# Side-chain choices in a minibinder for a fimbrillin family protein

The target is a fimbrillin family protein from Sphingobacterium.

Target sequence: MKTQLLTSIALVALMFSSCSKVDNLKEETSDQVRFTAGMKKATINNGITSSWQTGDQIGIFMLNTGTADVYGGMANKLYVTSDGIAFAPQPGHEIYYPVSDSKVDFIAYYPYRPSITALGDNYEIDLSTQANLAQNDLLWVKVNNGNNGYSKSTAGQVPLEFEHKLSKIAIVPNASTGMDDASLDWANMTVQVTGMNTAADFDLSTGTLSNPSAALAVAPFAKTAGALYEAIVLPATFAAAGDLQISFTVGTDVFVWKAAAGEQFEAGKQYTISLDIEKTGVNLSGITITDWATESRTGIAN

Starting binder: QEPTFDELLERIDRLFARLEGNPESQRLARKLYGATFLAMADGQGVREFAGSFQEFLDKHRGAVPPEFALLMQ

Predicted structure:
Amino acid sequence: MKTQLLTSIALVALMFSSCSKVDNLKEETSDQVRFTAGMKKATINNGITSSWQTGDQIGIFMLNTGTADVYGGMANKLYVTSDGIAFAPQPGHEIYYPVSDSKVDFIAYYPYRPSITALGDNYEIDLSTQANLAQNDLLWVKVNNGNNGYSKSTAGQVPLEFEHKLSKIAIVPNASTGMDDASLDWANMTVQVTGMNTAADFDLSTGTLSNPSAALAVAPFAKTAGALYEAIVLPATFAAAGDLQISFTVGTDVFVWKAAAGEQFEAGKQYTISLDIEKTGVNLSGITITDWATESRTGIAN
Amino acid sequence: QEPTFDELLERIDRLFARLEGNPESQRLARKLYGATFLAMADGQGVREFAGSFQEFLDKHRGAVPPEFALLMQ
Repeated sequence: MKTQLLTSIALVALMFSSCSKVDNLKEETSDQVRFTAGMKKATINNGITSSWQTGDQIGIFMLNTGTADVYGGMANKLYVTSDGIAFAPQPGHEIYYPVSDSKVDFIAYYPYRPSITALGDNYEIDLSTQANLAQNDLLWVKVNNGNNGYSKSTAGQVPLEFEHKLSKIAIVPNASTGMDDASLDWANMTVQVTGMNTAADFDLSTGTLSNPSAALAVAPFAKTAGALYEAIVLPATFAAAGDLQISFTVGTDVFVWKAAAGEQFEAGKQYTISLDIEKTGVNLSGITITDWATESRTGIAN
Repeated sequence: QEPTFDELLERIDRLFARLEGNPESQRLARKLYGATFLAMADGQGVREFAGSFQEFLDKHRGAVPPEFALLMQ
């Protein structure tokens, strides 16, 4: 055999006329679906900036347009952001448009789960711990190009405008207007929320929750101890007075707020609950409901 | 230049952590953090909140370290 057929090299140089293969590779990267990710824009102009963090992972499904049928085995492909705006596939997770004129839709979700292999697999929600709020922030989107689907002829990037599928609460315990907040030891205060289910099923194909269960006490994340506590919670209605409670514990003292009948947490909303802690009880000073909005970063990177 | 609410909240939180050993100043930083978060949640602008911030400083003059005045700068 002639290894001297470094004509192999000349063939590699003539395989440079496989520039049509390089052009095919360019065409394959042109046929590669490119995604941008954002949140569904809120109507709020206030300065809560929420963004994707470097290394955030989403799962993407490509479907035959108008169906829940995965096209070409493009199920739960791992995409990662390095800049908080664009998502790129991990090696071997690339999604390509059909080579035909076939139209496709996309479903994407966050946080990514490698155990999901099919769109029909259950996404199990567990909100019993709040130490990492981002991992509790279930995001989902289905995009279908105004019911027309996408194909390789569709211009531009596919915009994944994610929706928050759960609810967020922010608990603000108030102090007196004086220098001393009574004799409370704010540094050693703990907070619990009771009356909420902490588990549910999520259908990735429809973006819907079902089967709420596992009513447990939840310790919200102490964003700033004594000042702000946050949790991500299942959407729910608390039908009777006291069905939802927030308790503050300092040593052996427990201070409890009991919600009124009909308090409600809606998906995609943030509820800011301002509470006055006194020695004789906890009084509601206000609930502010805002869209759980993030600033859209789509298009800023230009 | 004016900070955003997110920047202001972060600055107050860092100040709170640096005030360890000064419980009175930490209490006031906690109150300011809560008020700032509520103003943001209510949809106030940062410039609108600057008045309330200054009222807080005036009310607690002599009790807060000078670093509080730098939070909005």

All structures and binding effects here are predicted by computation, and none has been measured.

## 1. A63→W

Binder residue A63 lies in a loop and has no lasting contact with the target. With tryptophan there, predicted binding is sharply reduced. The variant cannot be placed reliably on the target, and the contacts do not explain why. The starting sequence remains the working design.

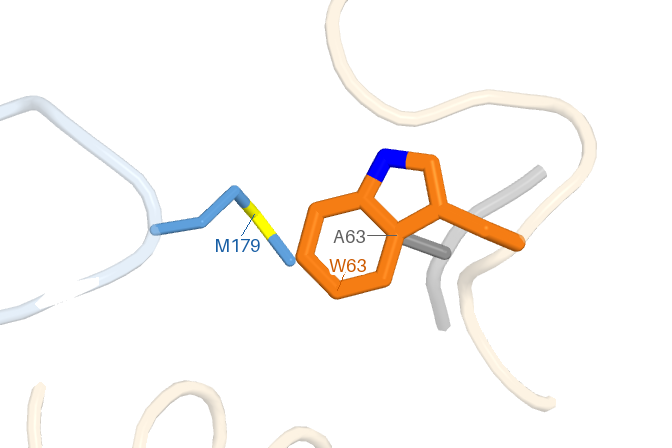
A63→W overlaid on the earlier pose near target M179, with the old side chain gray, the new one orange and the target blue. Only one of the repeated predictions is pictured each time, with dashes for its possible hydrogen bonds; only those that persist from model to model count as bonds in the text.

## 2. D13→Q

In binder helix 1, D13 hydrogen-bonds to target T224. Glutamine makes the modelled interaction much stronger and enters the working design.

Q13 keeps the bond to T224 and adds one to the backbone of target K223, probably because its longer, neutral side chain can donate hydrogen bonds as well as accept them. Elsewhere, binder R27 gains a salt bridge with target D181.

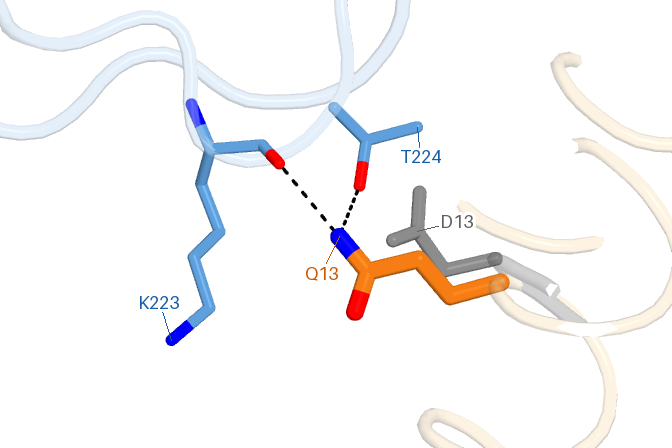
D13→Q beside target K223 and T224.

## 3. F37→G

F37, in binder helix 2, rests against target A170, V172, L228 and T272. The glycine variant is predicted to bind far worse, and no dependable complex emerges. Removing the side chain probably uncovers this largely nonpolar patch of strands, and glycine may also loosen the helix.

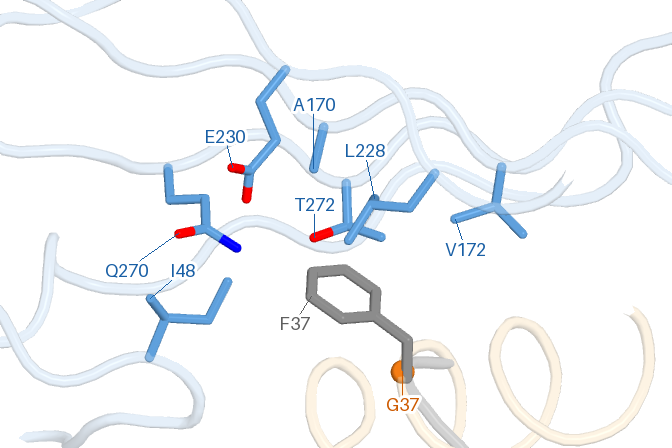
F37→G overlaid near target A170, V172, L228 and T272.

## 4. Q13→L, R27→H and G34→M

Binder Q13 bonds to target K223 and T224. In helix 2, R27 lies against target D181, A182 and W186, pairing its charge with D181, while G34 grazes target V172 and A227.

The calculation strongly disfavors the combination and finds no convincing placement. Lost hydrogen bonds, a lost salt bridge or crowding at position 34 could each contribute, but their effects cannot be separated.

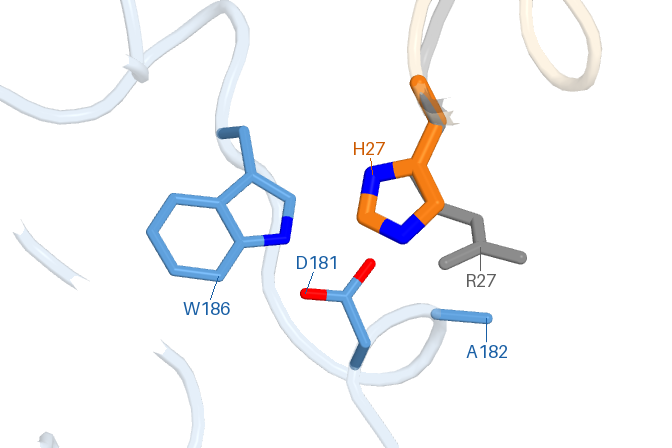
R27→H overlaid near target D181, A182 and W186.

## 5. Y33→N, F37→K and L38→S

These residues line one face of binder helix 2. Y33 meets target T224, A227 and L228, F37 covers the nonpolar patch, and L38 touches target V172 and S274.

The modelled interaction gets much weaker, leaving the binding geometry uncertain. Making this face polar probably costs hydrophobic burial, though no single edit can be blamed.

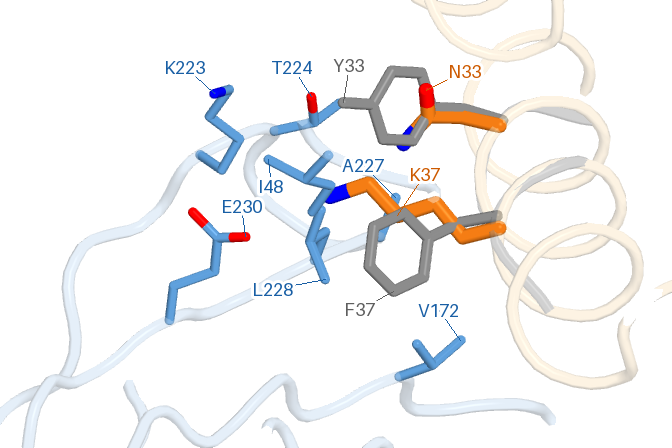
F37→K and Y33→N overlaid near target V172, T224, A227 and L228.

## 6. R30→M

R30, in binder helix 2, lies along target W186, G226 and A227 and hydrogen-bonds to the backbone of A225. Predicted binding is greatly reduced with methionine.

M30 touches the same three residues, but the hydrogen bond disappears and the binder shifts. This suggests that arginine's polar tip helps hold the helix in position.

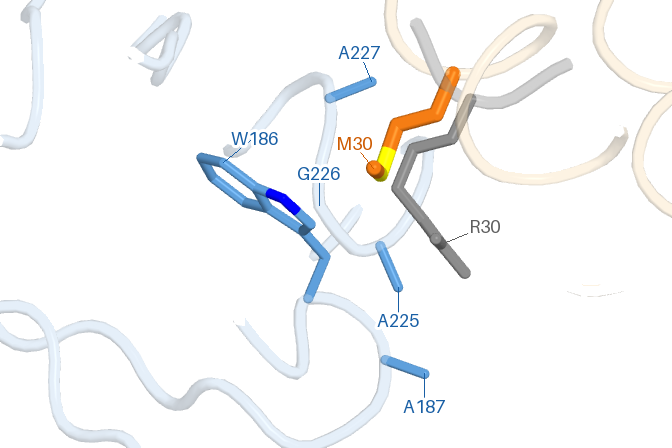
R30→M among target W186, A225, G226 and A227.

## 7. L38→H

Binder L38 sits against V172 and S274 on the target's strands. The histidine variant is strongly disfavored by the calculation and has no well-defined bound position. A flat, polar ring is probably a poor substitute for leucine beside the nonpolar valine.

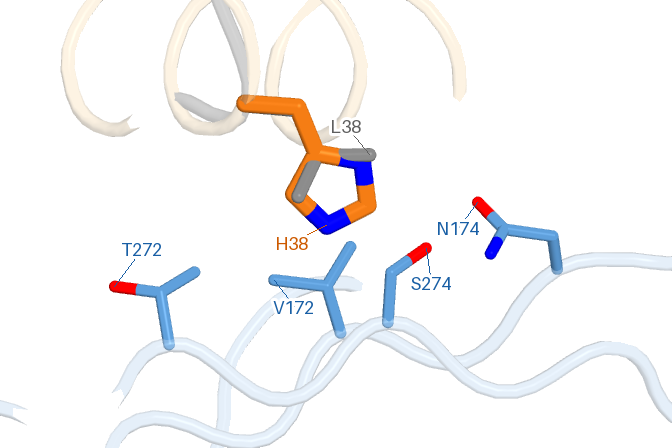
L38→H overlaid near target V172, N174, T272 and S274.

## 8. Y33→R

Binder Y33 covers target T224, A227 and L228. With arginine, the design is predicted to bind much worse, and its contacts cannot be assigned with confidence. Arginine may cover this surface less well than a ring, and it could bring positive charge close to target K223.

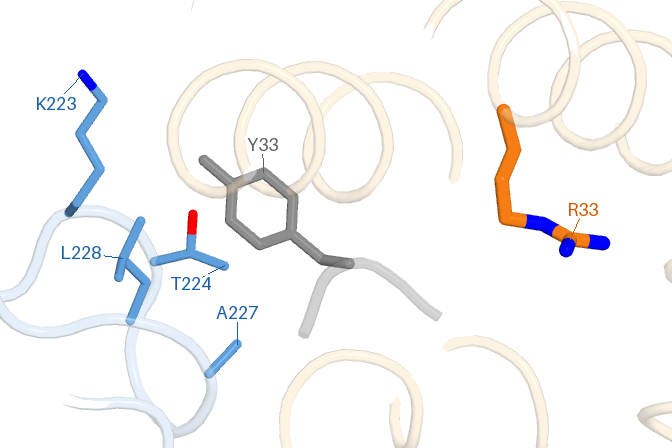
Y33→R overlaid near target K223, T224, A227 and L228.

## 9. Q13→I, K31→H and Y33→F

Binder Q13 bonds to target K223 and T224, K31 in helix 2 forms a salt bridge with target D181, and Y33 contacts target T224, A227 and L228.

Together the edits make the modelled interaction far weaker, with no trustworthy placement. Each removes a hydrogen-bonding group or a charge, which may explain the loss. Whether phenylalanine alone would serve at position 33 remains open.

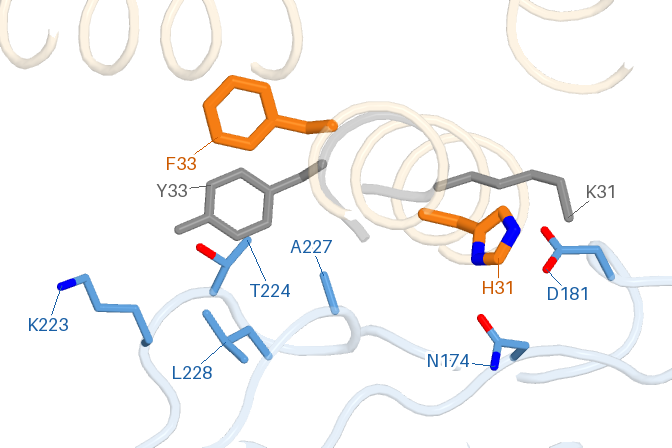
Y33→F and K31→H overlaid near target D181, T224, A227 and L228.

## 10. F37→L

Leucine replaces the binder ring that spans target A170, V172, L228 and T272. Predicted binding is heavily reduced, and the calculation settles on no reliable arrangement. Nonpolar character alone seems insufficient in this working design, so side-chain shape may matter too.

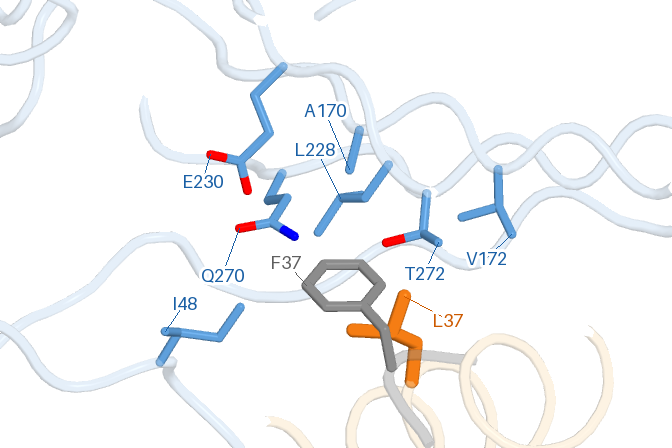
F37→L with target A170, V172, L228 and T272.

## 11. F37→Y

Tyrosine adds a hydroxyl to the same binder ring over the nonpolar patch. Predicted binding is improved, and this variant becomes the working design.

Y37 keeps target A170, L228 and T272, trades V172 for I48, and hydrogen-bonds to Q270. Binder A41 also gains contact with target T288. The hydroxyl plausibly helps by reaching a polar partner at the edge of the patch.

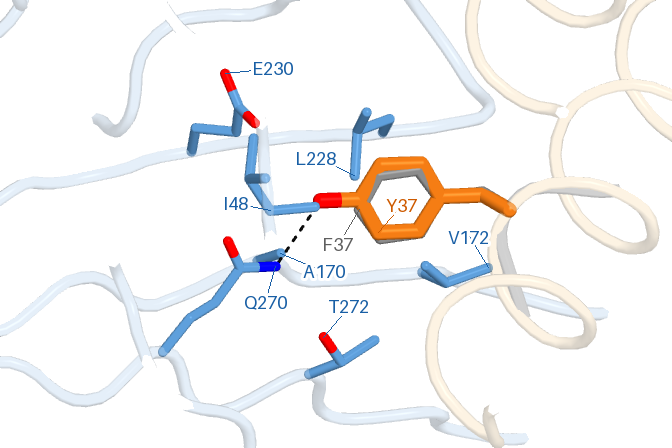
F37→Y with target I48, A170, L228, Q270 and T272.

## 12. F16→I, Y37→F and G45→T

Neither binder F16, in helix 1, nor G45, in a loop, touches the target consistently. Y37 sits on the patch and bonds to target Q270. The variant is predicted to bind better, and all three edits are carried forward.

I16 only brushes target T224, T45 makes no persistent contact, and F37 regains V172 while giving up I48 and Q270. Binder K31 gains a salt bridge with target D181, and binder R30 moves from target W186, G226 and A227 onto A187.

Since tyrosine was favored over phenylalanine as a single edit, the gain probably comes from I16, T45 or both, perhaps through a change in how the helices sit.

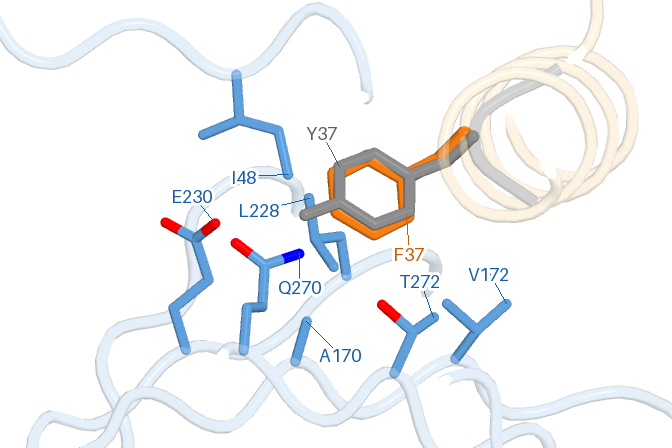
Y37→F with target I48, V172, L228 and Q270.

## 13. R30→S

Binder R30 now touches target A187 and still bonds to the A225 backbone. Serine leaves the modelled interaction much weaker.

S30 only skims target T224, A225 and A227, and binder M40 loses contact with target I48. Both replacements of R30 lose the backbone hydrogen bond, which supports its importance.

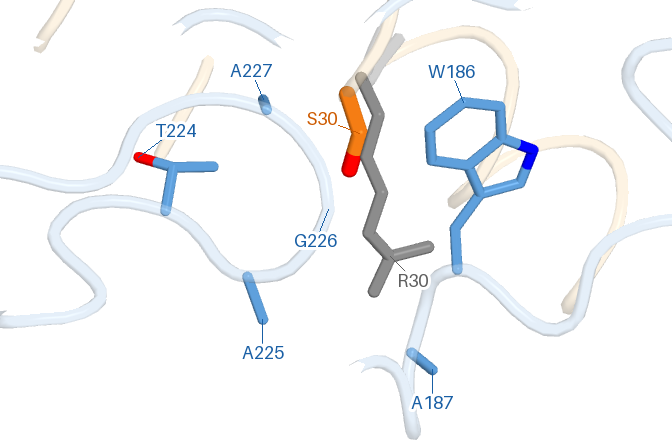
R30→S near target A187, T224, A225 and A227.

## 14. F37→V

Binder F37 again covers target A170, V172, L228 and T272. With valine, predicted binding is essentially unchanged, and the working design keeps phenylalanine.

V37 reaches only V172 and L228, while binder A41 gains contact with target T288, perhaps compensating. The contacts do not explain why valine is tolerated when leucine is not. The two are tried in binders that differ at positions 16 and 45, so context may matter.

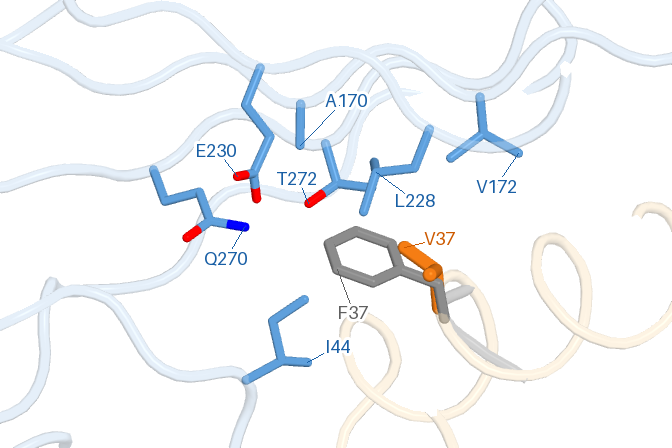
F37→V with target A170, V172, L228 and T272.

## 15. D6→S

D6, in binder helix 1, hydrogen-bonds to T49 in a target loop. The serine variant is predicted to bind about equally well, and D6 stays. S6 has no regular target partner, so the original bond appears to add little, possibly because water can take its place.

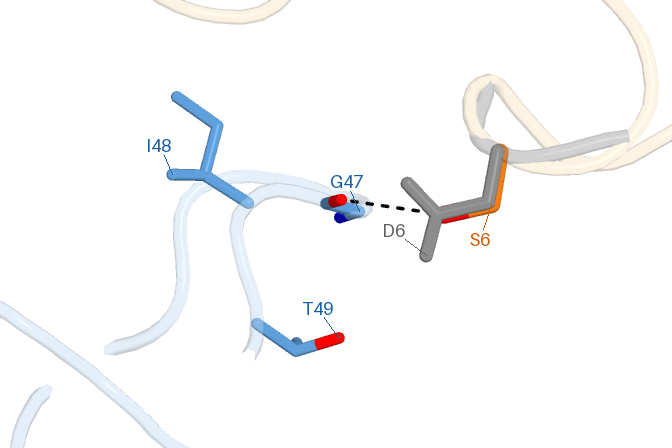
D6→S near target G47, I48 and T49.

## What the target wants from a binder

The best design is variant 12, which differs from the start by D13→Q, F16→I and G45→T. It is predicted to bind far better than the start, with a confidently modelled interface.

Final binder: QEPTFDELLERIQRLIARLEGNPESQRLARKLYGATFLAMADGQTVREFAGSFQEFLDKHRGAVPPEFALLMQ

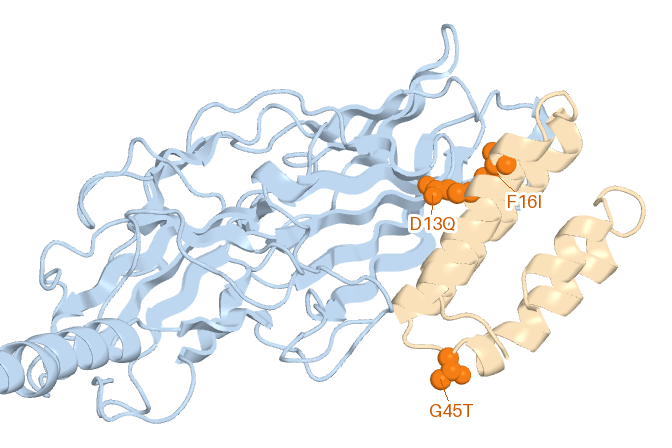
The final complex, with the target pale blue, the binder pale orange and side chains that differ from the start as orange spheres.

The predictions favor a largely hydrophobic face on binder helix 2, with Y33, F37 and L38 covering the surface around target V172, A227 and L228. Position 37 also accepts tyrosine and, in the final background, valine. The calculations argue against arginine at 33, histidine at 38, and glycine or leucine at 37, at least in the earlier background.

Around this face, they favor long polar side chains that reach the target's backbone: glutamine at binder position 13 for K223, and arginine at 30 for A225, where methionine and serine are best avoided. Binder R27 and K31 supply positive charge to target D181, though neither is tested alone. Binder I16 and T45 are favored as a pair, while the hydrogen bond from D6 appears dispensable.